The target is an N-terminal helix-turn-helix domain-containing protein of the HVO-0163 type, from the Halobacteriales. The binding site is mostly helical and mixes hydrophobic side chains with charged ones.

Target sequence: MTEQRPRIESYVAEHPGVHFSALADALDLANGQAQYHLHRLVKTDEVERAEFYGRTHYYPPDCPSWDRAALALARRETARDVLLVLLDGPASPSDVAARIDVARSTLEHHLDHLTTHDIVRKDRGDAGRVTLRLVHPDETRRVLETVDPSLAERFVDRFIRLVDNALDP

Starting minibinder: MSEEERRERIRRILIKIKNQLRIMITMLEIQLDAMERNGGGNPGRKRRLERLYSMAEITLAIVEELLREIEEEEQ

Backbone model:
Amino acid sequence: MTEQRPRIESYVAEHPGVHFSALADALDLANGQAQYHLHRLVKTDEVERAEFYGRTHYYPPDCPSWDRAALALARRETARDVLLVLLDGPASPSDVAARIDVARSTLEHHLDHLTTHDIVRKDRGDAGRVTLRLVHPDETRRVLETVDPSLAERFVDRFIRLVDNALDP
Amino acid sequence: MSEEERRERIRRILIKIKNQLRIMITMLEIQLDAMERNGGGNPGRKRRLERLYSMAEITLAIVEELLREIEEEEQ
Repeated sequence: MTEQRPRIESYVAEHPGVHFSALADALDLANGQAQYHLHRLVKTDEVERAEFYGRTHYYPPDCPSWDRAALALARRETARDVLLVLLDGPASPSDVAARIDVARSTLEHHLDHLTTHDIVRKDRGDAGRVTLRLVHPDETRRVLETVDPSLAERFVDRFIRLVDNALDP
Repeated sequence: MSEEERRERIRRILIKIKNQLRIMITMLEIQLDAMERNGGGNPGRKRRLERLYSMAEITLAIVEELLREIEEEEQ
């Protein structure tokens, strides 16, 4: 029982923003075990939690509030793809939606989250054109370096899905 | 479906594949750069990411060449 709390605490320190299911899976813990130990760690302020858009995320103490939101959202595929595109430079919403292959309404949903937390901003130009920019590009790159690399290893699955969808008339 | 409609569909598919490959390459570069800064990381994982990066770069080059060929045929 107490042996698991140091494992959980160390994992959260190495993977800030990890959500509950990912943590339980990574440490091979039953959900009840993970929930019990995380509750105790949060109660003693050894781990902190924040909820973002239906998921609970865990952090070491003293994680800044901007970092908490950025880490949580960067672990989500569509939001992460927006950030990856904008690291290459500012872009219009239409260009971003096309590059990440989502409907404009789907992009706007994720942009609502990203703008609420000051991760992305919408700049309006002289002609009223909207340009999307990262608010903190260096910090966003640092966040992307931090998120679980296992998500990057799913690139083959993304490619297969794209090819399968394209070949299915 | 006309030959022109089929060519346009193929072009759209290739553009989607290109876009996804660029996103994947960017993420792989970020991860590999982070591993280099942090003392190399797990060697096995680094090798896997390097292989994925190489495959994505080669595939991107092929897709870009195919797109260039389609553009030339439209002239």

The binder lays its first helix across the site, with I23, M24, M27 and I30 against target residues such as L84, L144 and F155. It is 75 residues long, so any higher residue number belongs to the target. Every structure and binding outcome here is a prediction, with no experimental measurement behind it. Each variant is built on the working design, the best so far, and compared with it.

## Variant 1: Q20E+I23L+A34G

Q20E+I23L+A34G is predicted to strengthen binding. Binder Q20 hydrogen-bonds to the target's R158, whereas E20 forms a salt bridge with it and also packs against F159 and L162. L23 trades contacts with L84, V85 and I100 for D81, and G34 largely lets go of E145. Nearby, binder L21 reaches F159 and R22 pairs with D88. The individual contributions can't be separated, and all three mutations enter the working design.

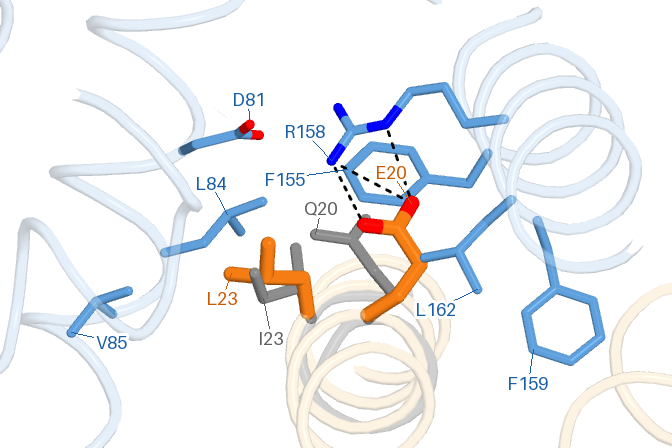
I23L and Q20E near D81, L84, R158 and F159, with old side chains in gray, new ones in orange and target residues in blue. Here and below, any dashes link polar atoms that lie close in one sampled model; the description keeps to bonds found in a majority of the models.

## Variant 2: M24V+I30D

M24V+I30D ranks far lower. The calculation finds no reliable pose, so only the old contacts can guide us: binder M24 rests on F155 and F159, and I30 on R141, L144 and E145. Valine may be too short to reach the aromatic rings, while aspartate would bring a negative charge beside L144 and E145.

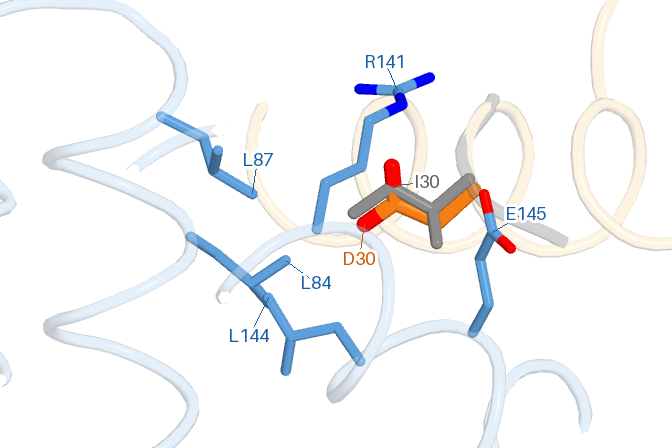
I30D near target R141, L144 and E145, with the variant laid onto the earlier design's pose.

## Variant 3: E20K+E29R+I30W

E20K+E29R+I30W is predicted to bind much worse. Again, no trustworthy pose emerges. Lysine would put a positive charge where binder E20 pairs with R158, and arginine would do likewise where E29 grazes R141. Tryptophan may also overfill the space I30 occupies.

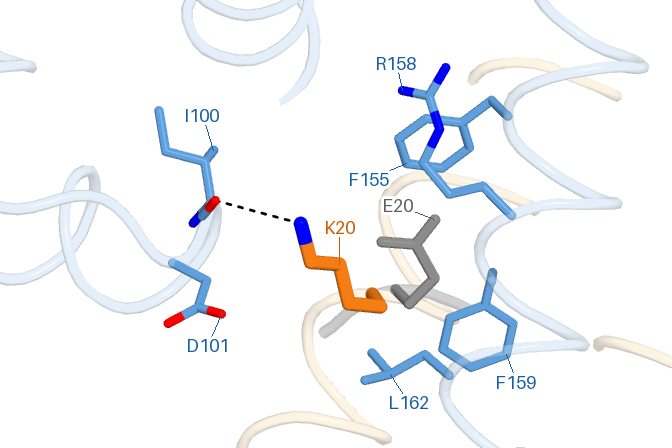
E20K beside target F155, R158, F159 and L162.

## Variant 4: N19T+L28M

N19T+L28M is strongly disfavored by the calculation. Binder T19 packs against R99 as asparagine did, and M28, like leucine, only brushes A152. Binder Q31 loses a hydrogen bond to the D148 backbone, but the contacts do not explain a drop this large.

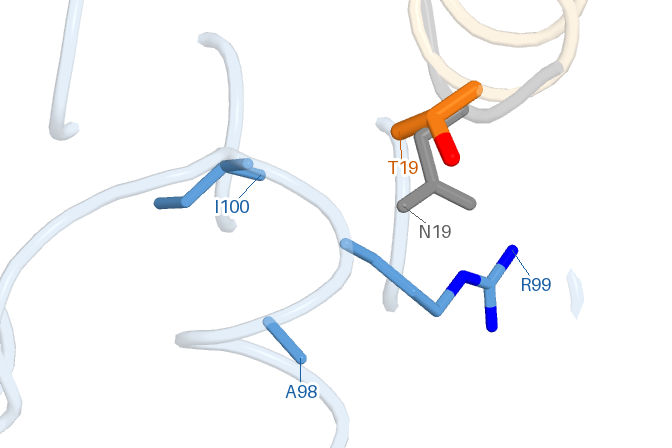
N19T next to target A98, R99 and I100.

## Variant 5: K16R+L28W

K16R+L28W leaves predicted binding about the same. Binder R16 forms a salt bridge with D101, which lysine hardly reached, and W28 spreads over A152, F155 and V156. These gains may be offset elsewhere, as binder R45 loses its salt bridge to E153 and Q31 its bond to D148. Neither mutation is kept.

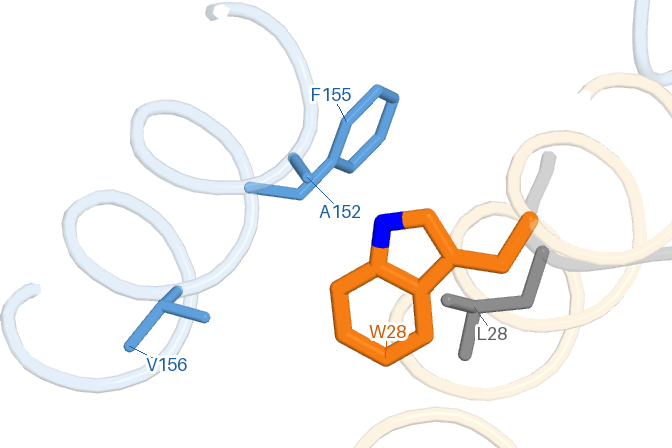
L28W beside target A152, F155 and V156.

## Variant 6: L28M+R37K+R48I

L28M+R37K+R48I is a much poorer predicted binder. K37 preserves the salt bridge to the target's E145, M28 has no lasting contact, and I48 just grazes A152. Elsewhere, the binder's I17–F159, R22–D88 and I30–R141 contacts disappear, though others form. Both variants containing L28M fare badly, which casts suspicion on it without isolating it.

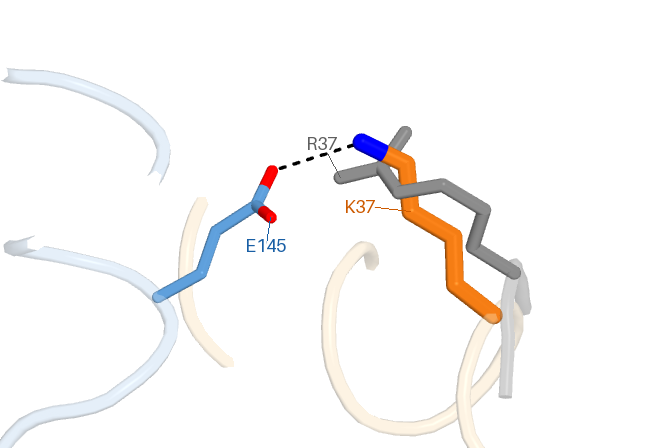
R37K beside target E145.

## Variant 7: K16R+E20Q

K16R+E20Q ranks about level with the working design. Binder R16 again pairs with D101, while Q20 gives up glutamate's salt bridge to R158 and its packing on F159 and L162. One charge pair may be standing in for the other. The working design keeps K16 and E20.

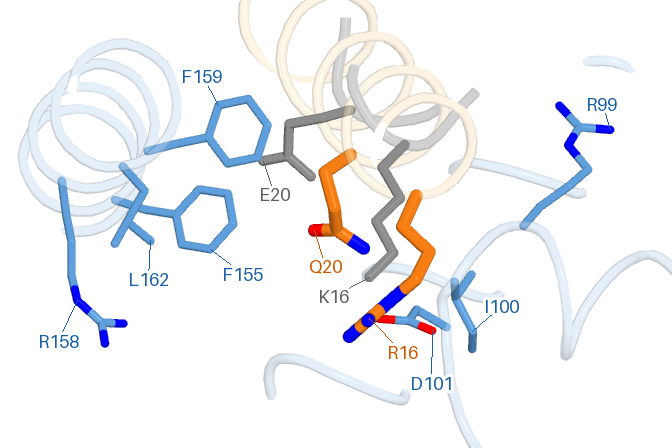
E20Q and K16R near target D101, R158, F159 and L162.

## Variant 8: R9F+R45N

R9F+R45N is predicted to weaken binding. Binder R9 hydrogen-bonds to the backbone of A166, which a phenylalanine side chain cannot do. On the second helix, R45 bonds to the P149 backbone and pairs with E153, but the shorter asparagine holds neither. Binder R48 takes over the E153 salt bridge, apparently without making up the loss.

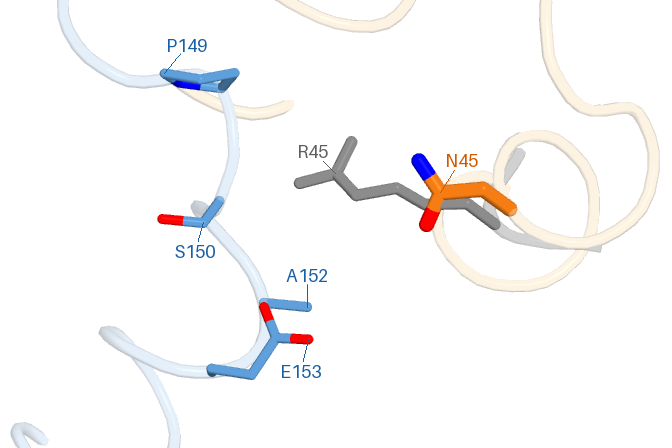
R45N near target P149, S150 and E153.

## Variant 9: M24V+M27W+E29V

M24V+M27W+E29V ranks far lower. Binder V24 loses methionine's hold on F155 and F159, supporting the idea that valine is too short. W27 keeps L151 but leaves L84 and F155 for R154, while V29 stays marginal at R141. Stripping packing from the target's phenylalanines is a plausible cause.

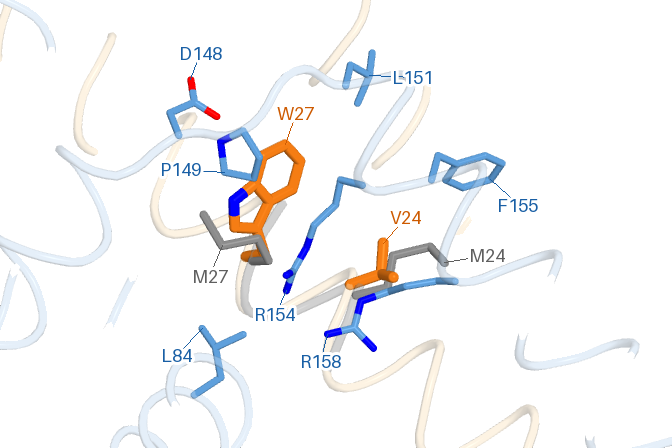
M27W and M24V among target L84, L151, R154 and F155.

## Variant 10: L21I+R45E

L21I+R45E is predicted to bind worse. Binder I21 packs on F159 just as leucine does. E45, however, loses arginine's contacts with P149 and E153, and the latter's negative charge could repel it. As with asparagine, position 45 no longer engages the target, which may account for the decline.

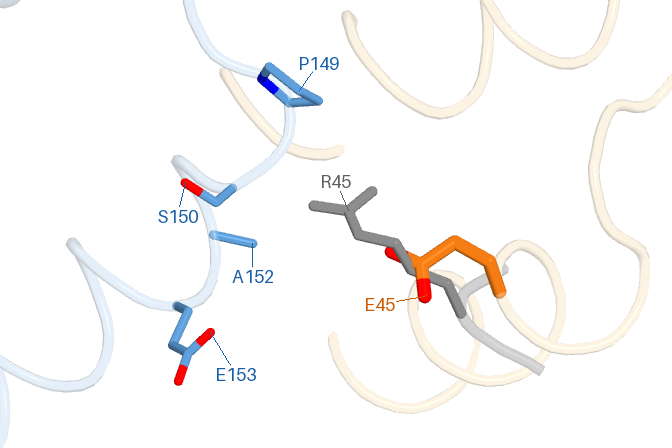
R45E near target P149, S150 and E153.

## Variant 11: E20Q+M27L+I30Y

E20Q+M27L+I30Y is heavily disfavored by the calculation. Binder Q20 lacks the R158 salt bridge, and L27 exchanges L151 and F155 for R80 and A152. Y30 keeps R141 but moves from L144 and E145 toward L84 and L87. Since E20Q was tolerated alongside K16R, the altered hydrophobic packing is the likelier problem, although R16 is not here to compensate.

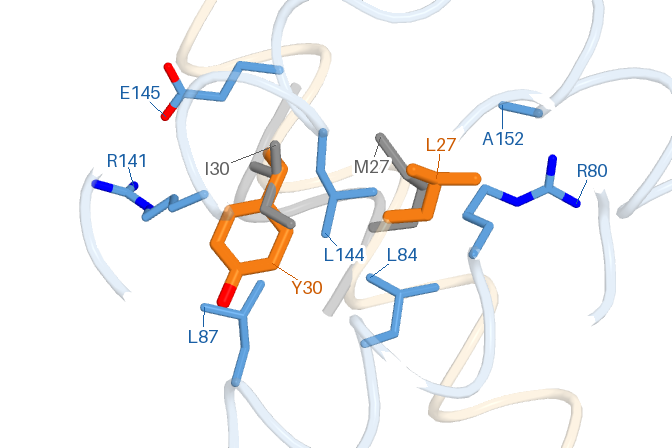
I30Y and M27L among target R80, L84, L87, R141 and L144.

## Variant 12: I17M+M27F

I17M+M27F is a better predicted binder. M17 packs on the target's F159, as isoleucine did. F27 retains methionine's contacts with L84, L151 and F155 and adds R80, V147 and A152. Its flat ring seems to fill this largely hydrophobic pocket while holding on to F155, which tryptophan and leucine both lost. The gain comes even though binder R45 loses its hydrogen bond and salt bridge. Both mutations join the working design.

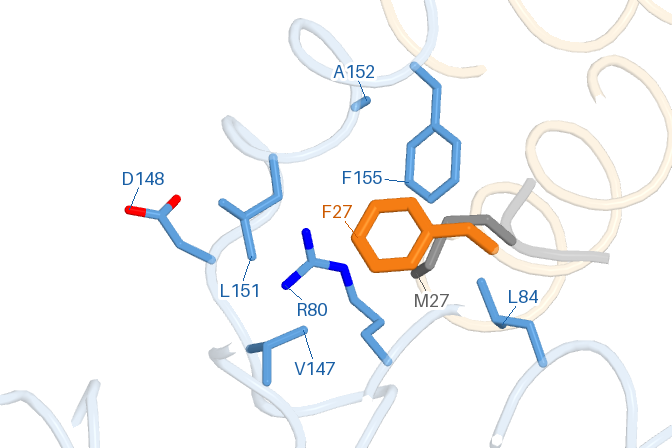
M27F surrounded by target R80, L84, V147, L151, A152 and F155.

## Variant 13: F27M+R48Y+R51Q

F27M+R48Y+R51Q ranks lower. Back as methionine, binder position 27 picks up P149 but loses V147, A152 and F155. Y48 has only a glancing contact with A152, and position 51 stays clear of the target. This fits the ring being valuable, though the accompanying mutations prevent a clean test.

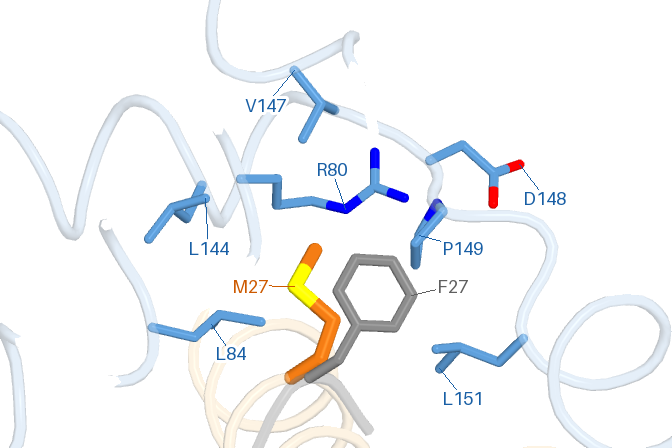
F27M near target R80, L84, V147, P149 and L151.

## Variant 14: R22F+Q31M

R22F+Q31M makes no clear difference to predicted binding. Binder F22 packs against D88, giving up a salt bridge but also removing a positive charge close to R99. M31 replaces glutamine's hydrogen bonds to the L144 and V147 backbone with packing on E145, and still touches P149. The trades may cancel, and neither mutation is carried forward.

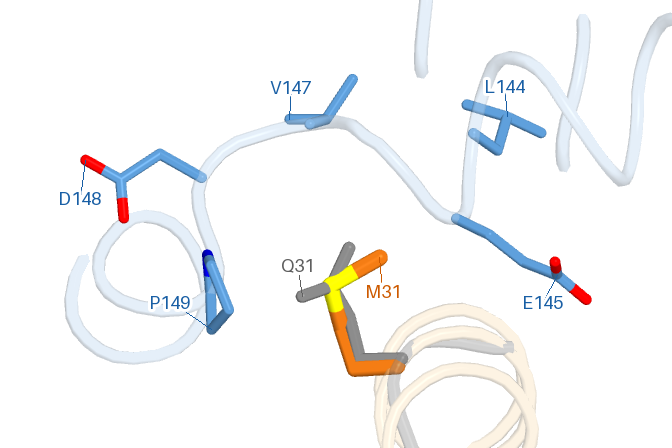
Q31M beside target L144, E145, V147 and P149.

## Variant 15: I30V+R45M

I30V+R45M is predicted to strengthen binding. Binder V30 keeps isoleucine's contacts with R141, L144 and E145 using a smaller side chain. By now R45 only packs on P149, so methionine sacrifices no salt bridge, and it extends the contact to S150. Unlike asparagine or glutamate, it offers a long nonpolar chain that stays on this patch. Both mutations are kept, with the credit unresolved between them.

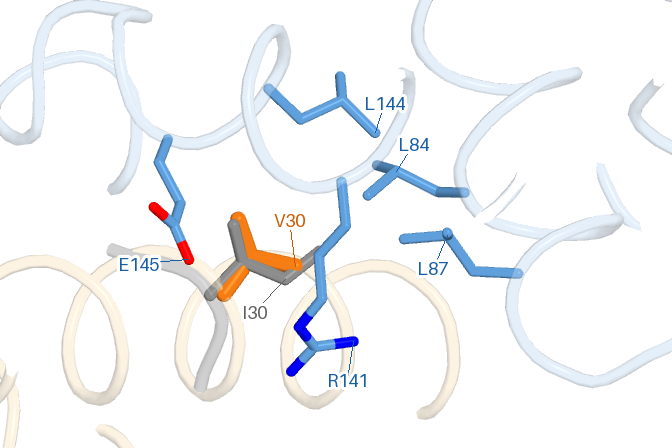
I30V near target R141, L144 and E145.

## What the target wants

The best design overall carries I17M+Q20E+I23L+M27F+I30V+A34G+R45M. It ranks far above the start, and its interface is predicted with confidence.

Final sequence: MSEEERRERIRRILIKMKNELRLMITFLEVQLDGMERNGGGNPGMKRRLERLYSMAEITLAIVEELLREIEEEEQ

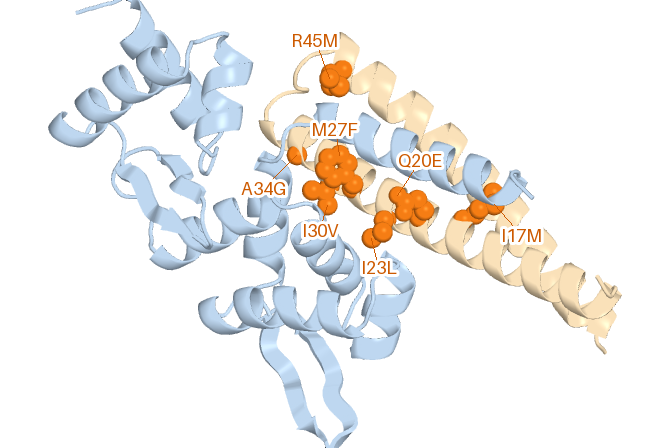
The whole final complex, with the target in pale blue, the binder in pale orange and side chains that differ from the start as orange spheres.

The predictions favor a hydrophobic stripe along the binder's first helix. Phenylalanine at 27 suits the pocket lined by the target's L84, V147, L151, A152 and F155. Methionine at 24 reaches F155, with M17, L21 and L23 extending the packing to F159, L162 and I100. Position 30 appears to need a compact, branched hydrophobic residue against L144.

Around this stripe, the favored design pairs binder E20 with R158, D33 with R141 and R37 with E145, while R9 and Q31 hydrogen-bond to the target's backbone. Positions 20 and 31 show some tolerance for alternatives. On the second helix, position 45 does best with a long side chain that reaches P149.

The calculation disfavors variants with valine at 24, tryptophan or leucine at 27, aspartate or a large aromatic at 30, lysine at 20, methionine at 28, and asparagine or glutamate at 45. Each was tried only alongside other mutations, so these are choices to be wary of rather than proven causes.